The binder covers a surface of a bacterial CoA-binding domain-containing protein made up mostly of loops and helices, where nonpolar patches lie among polar and basic side chains. The starting design, a 66-residue minibinder, meets it with an N-terminal loop and two helices.

Target sequence: MPNIKGDDGALKTIFSNSKIIAVVGHSEKSSRASYQVAKFLQAVGYRVYPVNPMVKQIDGQRCYPSLEAIPEPVDIVNVFRHPDYLPEIVESAIAIRAATLWTQLKIYHPVAEKRAIEAGLNVIMDACIQIEYQRLGISQK

Starting binder sequence: GDYYYMDPATEMIHLMAMARFLMAQARRMRESGDASPEEIAKNMREVRQFMKNMRQFMGEMAEEMQ

The predicted pose of the binder on its target:
């Protein structure tokens, strides 16, 4: 399946069918986009798992050292990491059988994109999940 | 680690894109004539909170450069 960044119907379906989102590269600093987007996702009804091996807690909640440490199936792997790390993040997303890989603005890696598509993931790269949610008028859960 | 830090330029691009979107949304709500006063107030609170967060990020970057 190709990168579906511009496919509004597919995006709406992903938002509707998803419940569990892992935020890879989640910062503990409230000024950062990863923190702000994660709070938005929680506010609209998603369960968010922060993933950052350098951080033990964010806002008193456990921060997970890896995707593999998350104790339930993940629907969306949402990525706030330098593109050089995307190949390894994609392998982890495949290993845990995540449904969707979604990288944030300016985070794109063509080899990782191809690998994720061939593995059958829904792939969105270089797009802000909060902006797409709000632009599409998605109803809160 | 590397998970924690996006470079400052990429971070600012992301925050600017979010700000641009929220301001455009606010303008559309005011121009539509269909938004309630409460909906407009809520949107303006979101814009103000985002601007506060951007100022905080810029302050954190200035401290780290010292």
């Amino acid at each position: 399946m190709p990168n579906i960044k511009g496919d509004d119907g597919a995006l709406k379906t992903i938002f509707s069918n998803s419940k569990i989102i892992a935020v890879v590269g989640h910062s503990e600093k409230s000024s950062r986009a990863s923190y702000q987007v994660a709070k938005f996702l929680q506010a609209v009804g998603y369960r968010v798992y922060p993933v950052n091996p350098m951080v033990k807690q964010i806002d008193g909640q456990r921060c997970y050292p890896s995707l593999e440490a998350i104790p339930e199936p993940v629907d969306i792997v949402n990525v706030f990491r330098h593109p050089d790390y995307l190949p390894e993040i994609v392998e982890s997303a495949i290993a845990i059988r995540a449904a969707t890989l979604w990288t944030q603005l300016k985070i794109y890696h063509p080899v990782a994109e191809k690998r994720a598509i061939e593995a059958g993931l829904n792939v969105i790269m270089d797009a802000c999940i909060q902006i797409e949610y709000q632009r599409l008028g998605i109803s809160q859960k | 680690g590397d998970y924690y830090y996006m470079d400052p330029a990429t971070e600012m691009i992301h925050l600017m894109a979010m700000a641009r979107f929220l301001m455009a949304q606010a303008r559309r709500m005011r121009e539509s004539g269909d938004a309630s006063p409460e909906e407009i107030a809520k949107n303006m609170r979101e814009v103000r909170q985002f601007m506060k967060n951007m100022r905080q990020f810029m302050g954190e970057m200035a401290e780290e450069m010292q």

All structures are modelled, and every effect on binding reflects a computed interface score rather than a measurement. Each candidate is made from and compared with the reference, the best design up to that point.

E11A, in the binder's first helix, is inferior to the starting design by the score and is dropped. The glutamate lies against target R32 and hydrogen-bonds to the backbone of target A33. Alanine, short and nonpolar, keeps no stable contact, which probably explains the decline.

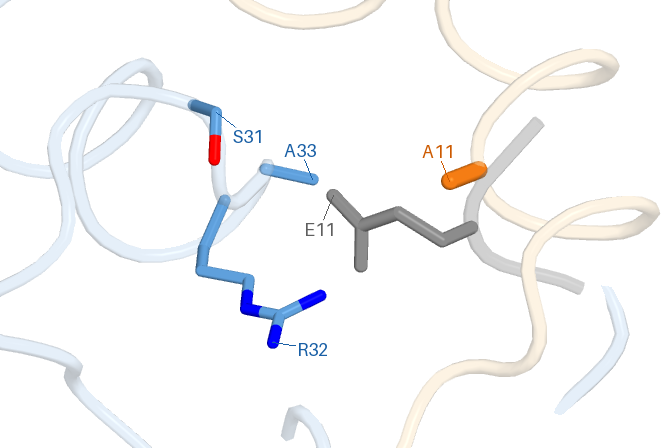
E11A beside target S31, R32 and A33, with the old side chain in gray, the new one in orange and target residues in blue. Here and below, any dashes link polar atoms that lie close in one sampled model; the discussion ignores those that don't recur across predictions.

The loop edit Y4F leaves the score essentially unchanged and is not kept. Tyrosine only grazes target N52, whereas phenylalanine rests against target P53, M54 and R81. The contacts do not explain why this added packing brings no gain.

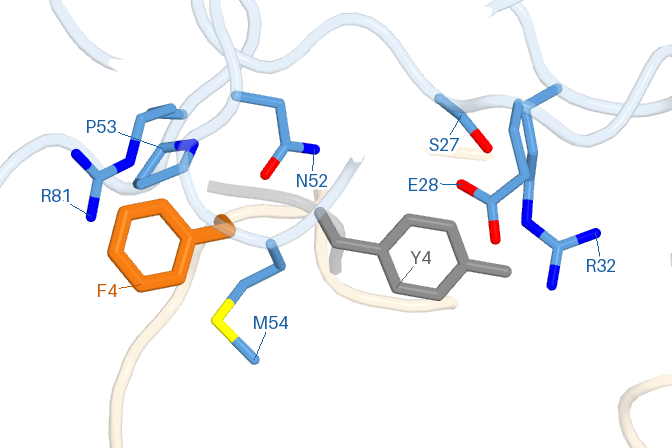
Y4F with target N52, P53, M54 and R81.

I13A+H14Q, in the first helix, is superior by the score and becomes the reference. Alanine retains isoleucine's contact with target K106. Glutamine gives up histidine's contact with target C128, keeps the hydrogen bond to target Q104 and adds one to the backbone of target L105. Elsewhere, binder Y5 gains contact with target M54, and binder M18 with target I131. The flexible amide may fit these polar partners better than the ring does, but neither edit is tested alone.

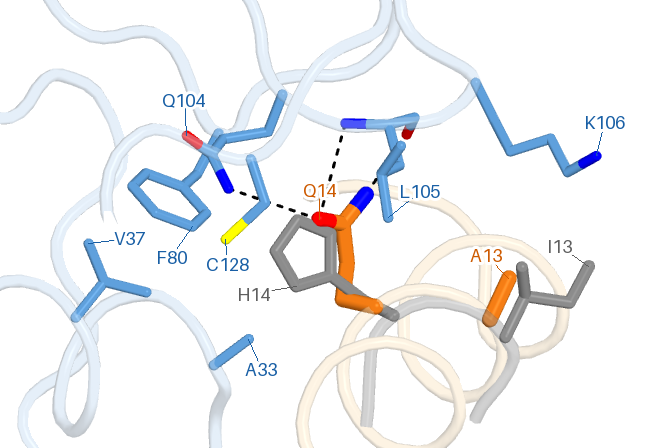
I13A+H14Q with target A33, Q104, L105, K106 and C128.

A13R+A17V scores about level with the reference, which stands. Valine adds packing against target L105, but arginine brings its positive charge close to that of target K106, and binder Q14 loses its bond to the target L105 backbone. These effects along the first helix may cancel.

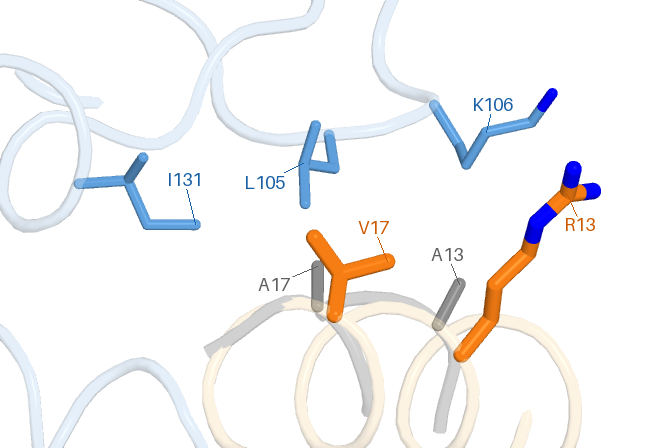
A13R+A17V with target L105, K106 and I131.

By the score, Y3N+Q14D is inferior, and it is set aside. In the loop, asparagine loses tyrosine's packing against target H82 and only brushes target Y85. Aspartate still bonds to target Q104 but, being shorter and lacking an amide donor, may be unable to replace glutamine's bond to the target L105 backbone, which disappears. Binder Y5 also leaves target M54, so several losses could contribute.

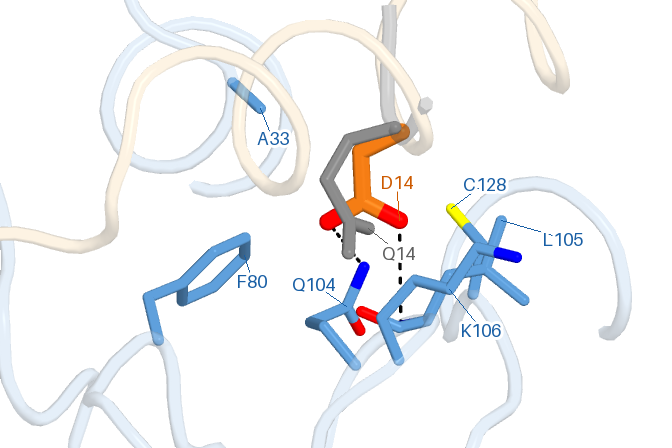
Q14D with target A33, Q104 and L105.

N53I, in the second helix, proves superior by the score and is carried forward. Isoleucine lies against target S31 and Q36 as asparagine does, although it cannot keep the hydrogen bond to the latter. Binder Y3 meanwhile gains packing and a hydrogen bond with target D84. Nonpolar bulk may serve position 53 better than an amide, whose hydrogen bonding competes with water.

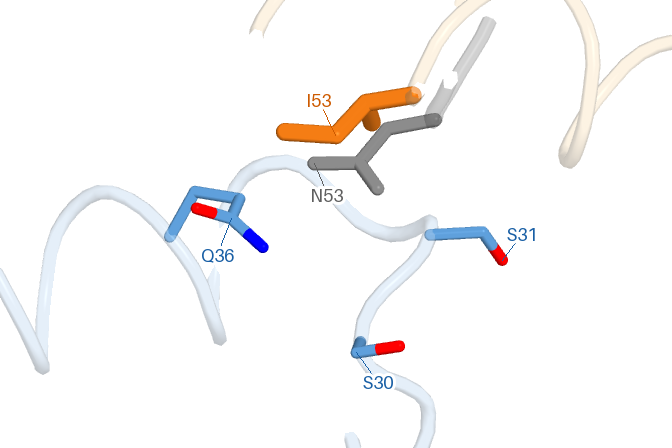
N53I with target S30, S31 and Q36.

The candidate Y5E+I53N is inferior by the score and is rejected. Glutamate keeps tyrosine's hydrogen bond to target N52 and adds one to target S27, but loses target M54. Asparagine restores the bond to target Q36, while binder Y3 parts from target H82 and D84. Undoing the favorable N53I could account for the result, leaving the effect of Y5E uncertain.

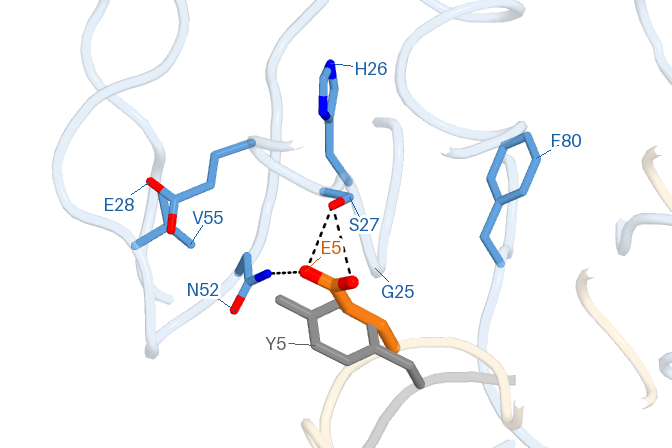
Y5E with target S27 and N52.

M61Q makes no appreciable difference to the score and is not adopted. Both side chains barely reach target R32 from the second helix, so there seems to be little to gain or lose here.

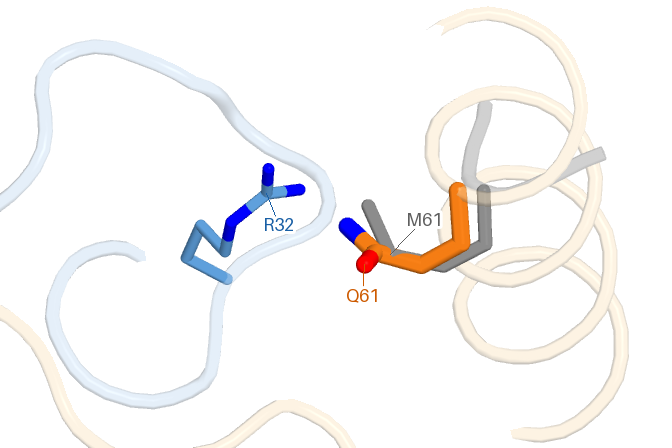
M61Q with target R32.

F21Y+F57Q is far inferior by the score and is discarded. Tyrosine preserves the ring's packing against target I131, Q134 and R135 and adds a hydrogen bond to the backbone of that arginine. Glutamine at position 57 loses the phenyl ring's packing against target R32, and binder Y4 loses a backbone bond with target H82. Aromatic rings pair well with arginine, so F57Q is the likelier cause, although it is not isolated.

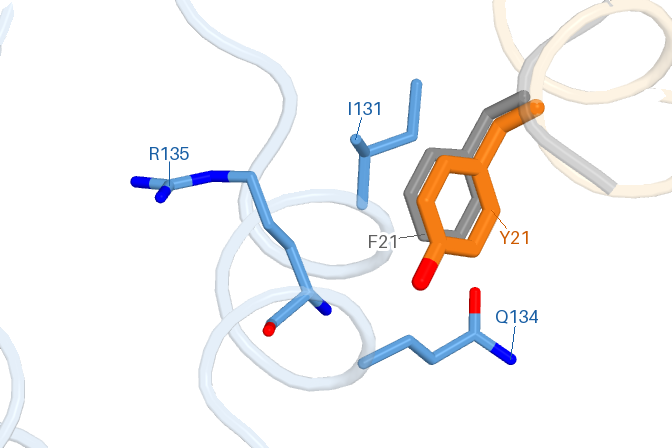
F21Y with target I131, Q134 and R135.

With Y5A+E60V, the design is far inferior by the score, and the reference stays. Alanine removes tyrosine's hydrogen bond to target N52 and its packing against target M54. In the second helix, valine removes glutamate's hydrogen bond to target S31 and its salt bridge with target R32. Binder Y3 also loses target H82 and D84. Both edits remove specific interactions, and the cost cannot be divided between them.

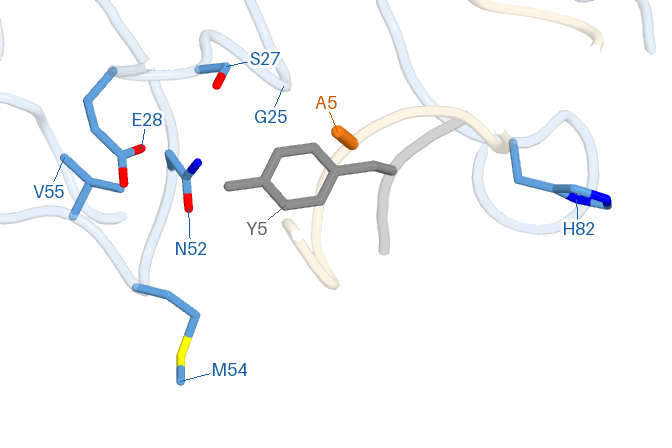
Y5A with target S27, N52 and M54.

L22Y, in the first helix, is superior by the score and joins the reference. Leucine scarcely reaches target Q134, whereas tyrosine lies against it and hydrogen-bonds to both it and target Q130. A longer side chain with a hydroxyl tip appears to suit these amides, and the gain comes even though binder Y3 loses its contacts with target H82 and D84.

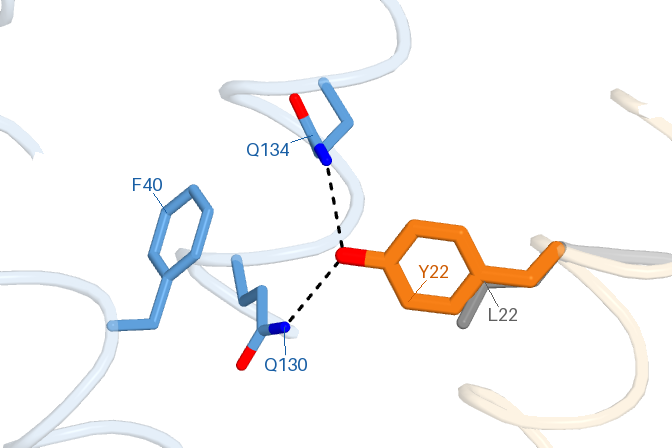
L22Y with target F40, Q130 and Q134.

Y3T is on a par with the reference by the score and is not retained. Tyrosine here rests against target Y85, while threonine only skims target H82 and Y85. The ring's contact apparently contributes little.

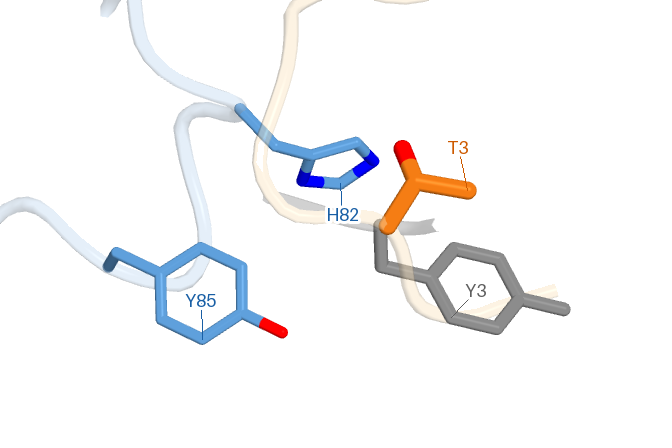
Y3T with target H82 and Y85.

The score rates M18K far inferior, so methionine stays. From the first helix, it nestles among target V37, C128, Q130 and I131. Lysine hydrogen-bonds to target Q130 but keeps only the packing against target I131. Binder L15 also loses target A33, and binder F50 loses target Q36. The new bond probably cannot repay the cost of placing a charge in this largely nonpolar patch.

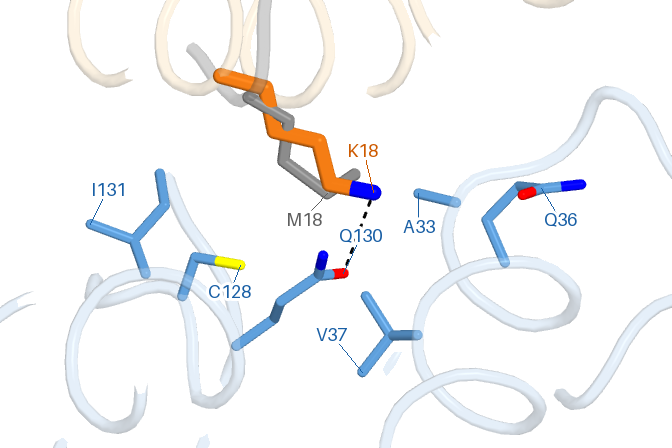
M18K with target V37, C128, Q130 and I131.

E11F is inferior by a wide margin on the score and is dropped. Phenylalanine barely meets target A33, losing glutamate's bond to that residue's backbone and its packing against target R32. In the loop, binder Y4 loses target R81, and binder Y5 its bond to target N52. Together with E11A, this suggests that bulk cannot substitute for a hydrogen-bond acceptor at position 11.

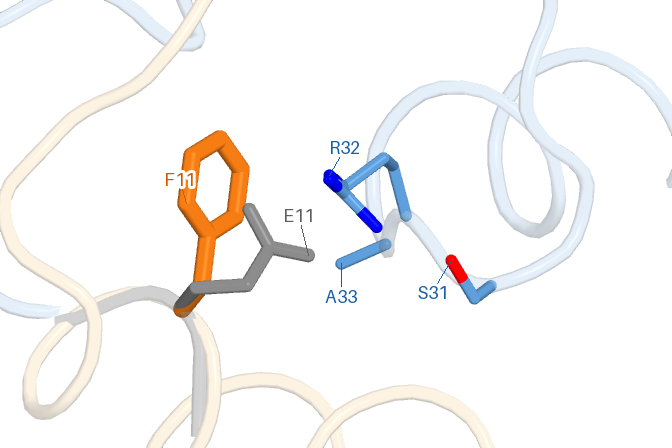
E11F with target S31, R32 and A33.

F50V, in the second helix, scores much like the reference and is not kept. Valine loses phenylalanine's contact with target Q36, and binder M18 loses target V37 and C128. Position 50 seems peripheral, and the tolerance of these losses suggests that lost packing alone does not explain M18K.

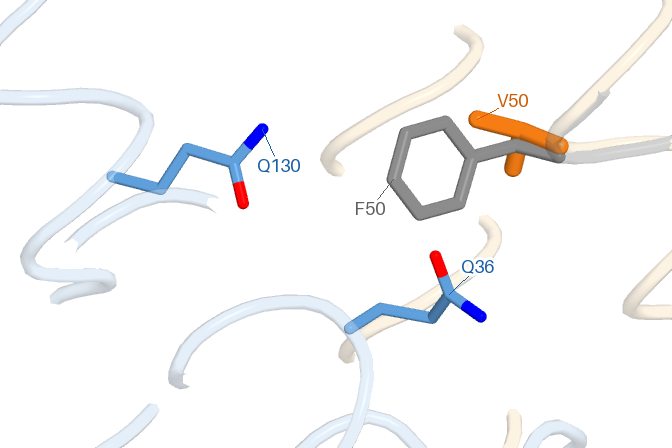
F50V with target Q36 and Q130.

A13I+Y22L, which restores two starting residues, is inferior by the score and is rejected. Position 13 touches target K106 with either side chain, but leucine gives up tyrosine's hydrogen bonds to target Q130 and Q134. That loss is the likely cause, given the benefit of L22Y alone.

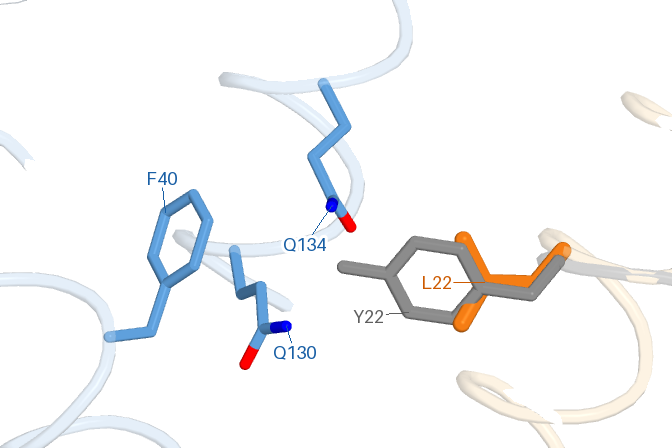
Y22L with target F40, Q130 and Q134.

Y3G leaves the score about where it is, and the reference stands. Glycine has no side chain to lay against target Y85 and makes only glancing contact with it and target H82. As with threonine, the ring appears dispensable.

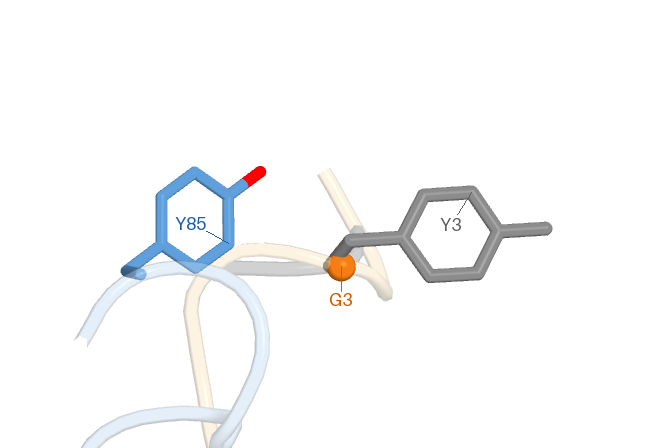
Y3G with target Y85.

Y4E is comparable to the reference by the score and is not adopted. Tyrosine lies against target G25, N52, P53, M54 and R81, whereas glutamate turns to target H82 and Y85. The backbone hydrogen bond to target R81 survives, but that with target H82 does not. Binder Y3 leaves target Y85 to contact target N52 and P53 and bond to the target G25 backbone, so this neighboring tyrosine may compensate.

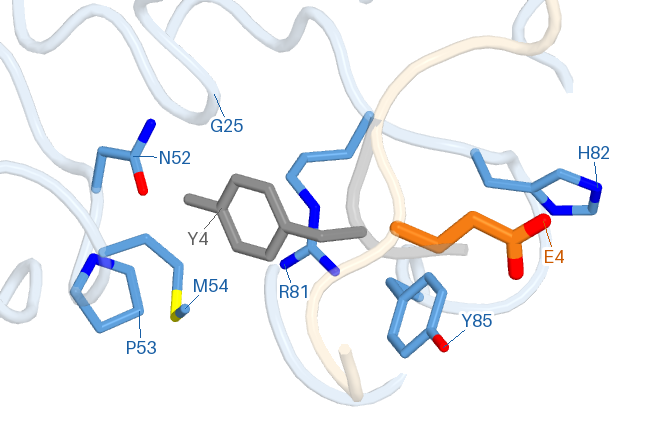
Y4E with target G25, N52, P53, M54, R81, H82 and Y85.

M6I is neither superior nor inferior by the score, and methionine is retained. Both residues pack from the loop against target F80, R81 and I107, and binder Y3 gains contact with target H82. Either hydrophobic shape appears to fit.

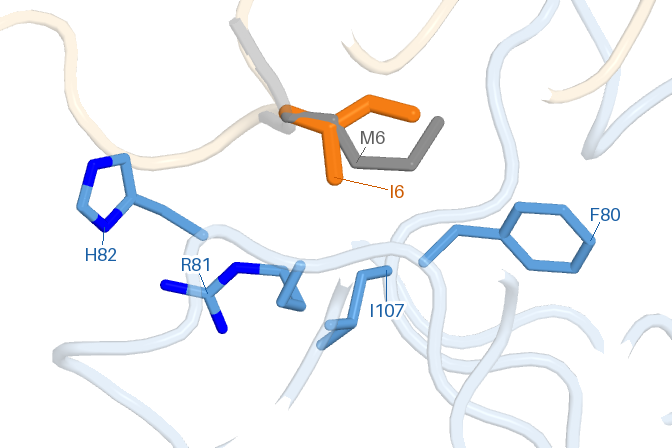
M6I with target F80, R81, H82 and I107.

The best design overall carries I13A+H14Q+L22Y+N53I. It is far superior to the starting design by the score, and its interface is predicted with confidence.

Final binder sequence: GDYYYMDPATEMAQLMAMARFYMAQARRMRESGDASPEEIAKNMREVRQFMKIMRQFMGEMAEEMQ

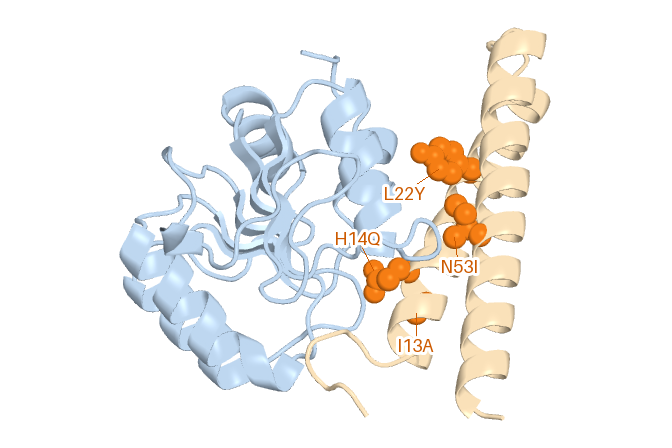
The final complex, with the target in pale blue, the binder in pale orange and side chains that differ from the start as orange spheres.

The predictions favor a first helix that combines nonpolar packing with well-placed hydrogen bonds. Binder position 18 suits a hydrophobic side chain facing target V37, C128 and I131, and position 11 a glutamate that reaches the target A33 backbone. Tyrosine is preferred at position 22, where it engages target Q130 and Q134. Glutamine at position 14, bonded to target Q104 and the L105 backbone, is also favored, although only combined edits support it.

On the second helix, the predictions prefer isoleucine to asparagine at position 53, against target S31 and Q36. Combined edits also argue for keeping the binder's aromatic F57 and acidic E60 around target R32, and its loop residue Y5 beside target N52 and M54. Binder positions 3, 4, 6, 50 and 61 tolerate the single edits tried. For predicted binding, the changes to avoid are a lysine at position 18, a nonpolar residue at position 11, and combinations that strip target R32 of its aromatic or acidic partner. An added hydrogen bond is not enough in itself, and seems to help where the side chain also suits the surrounding surface.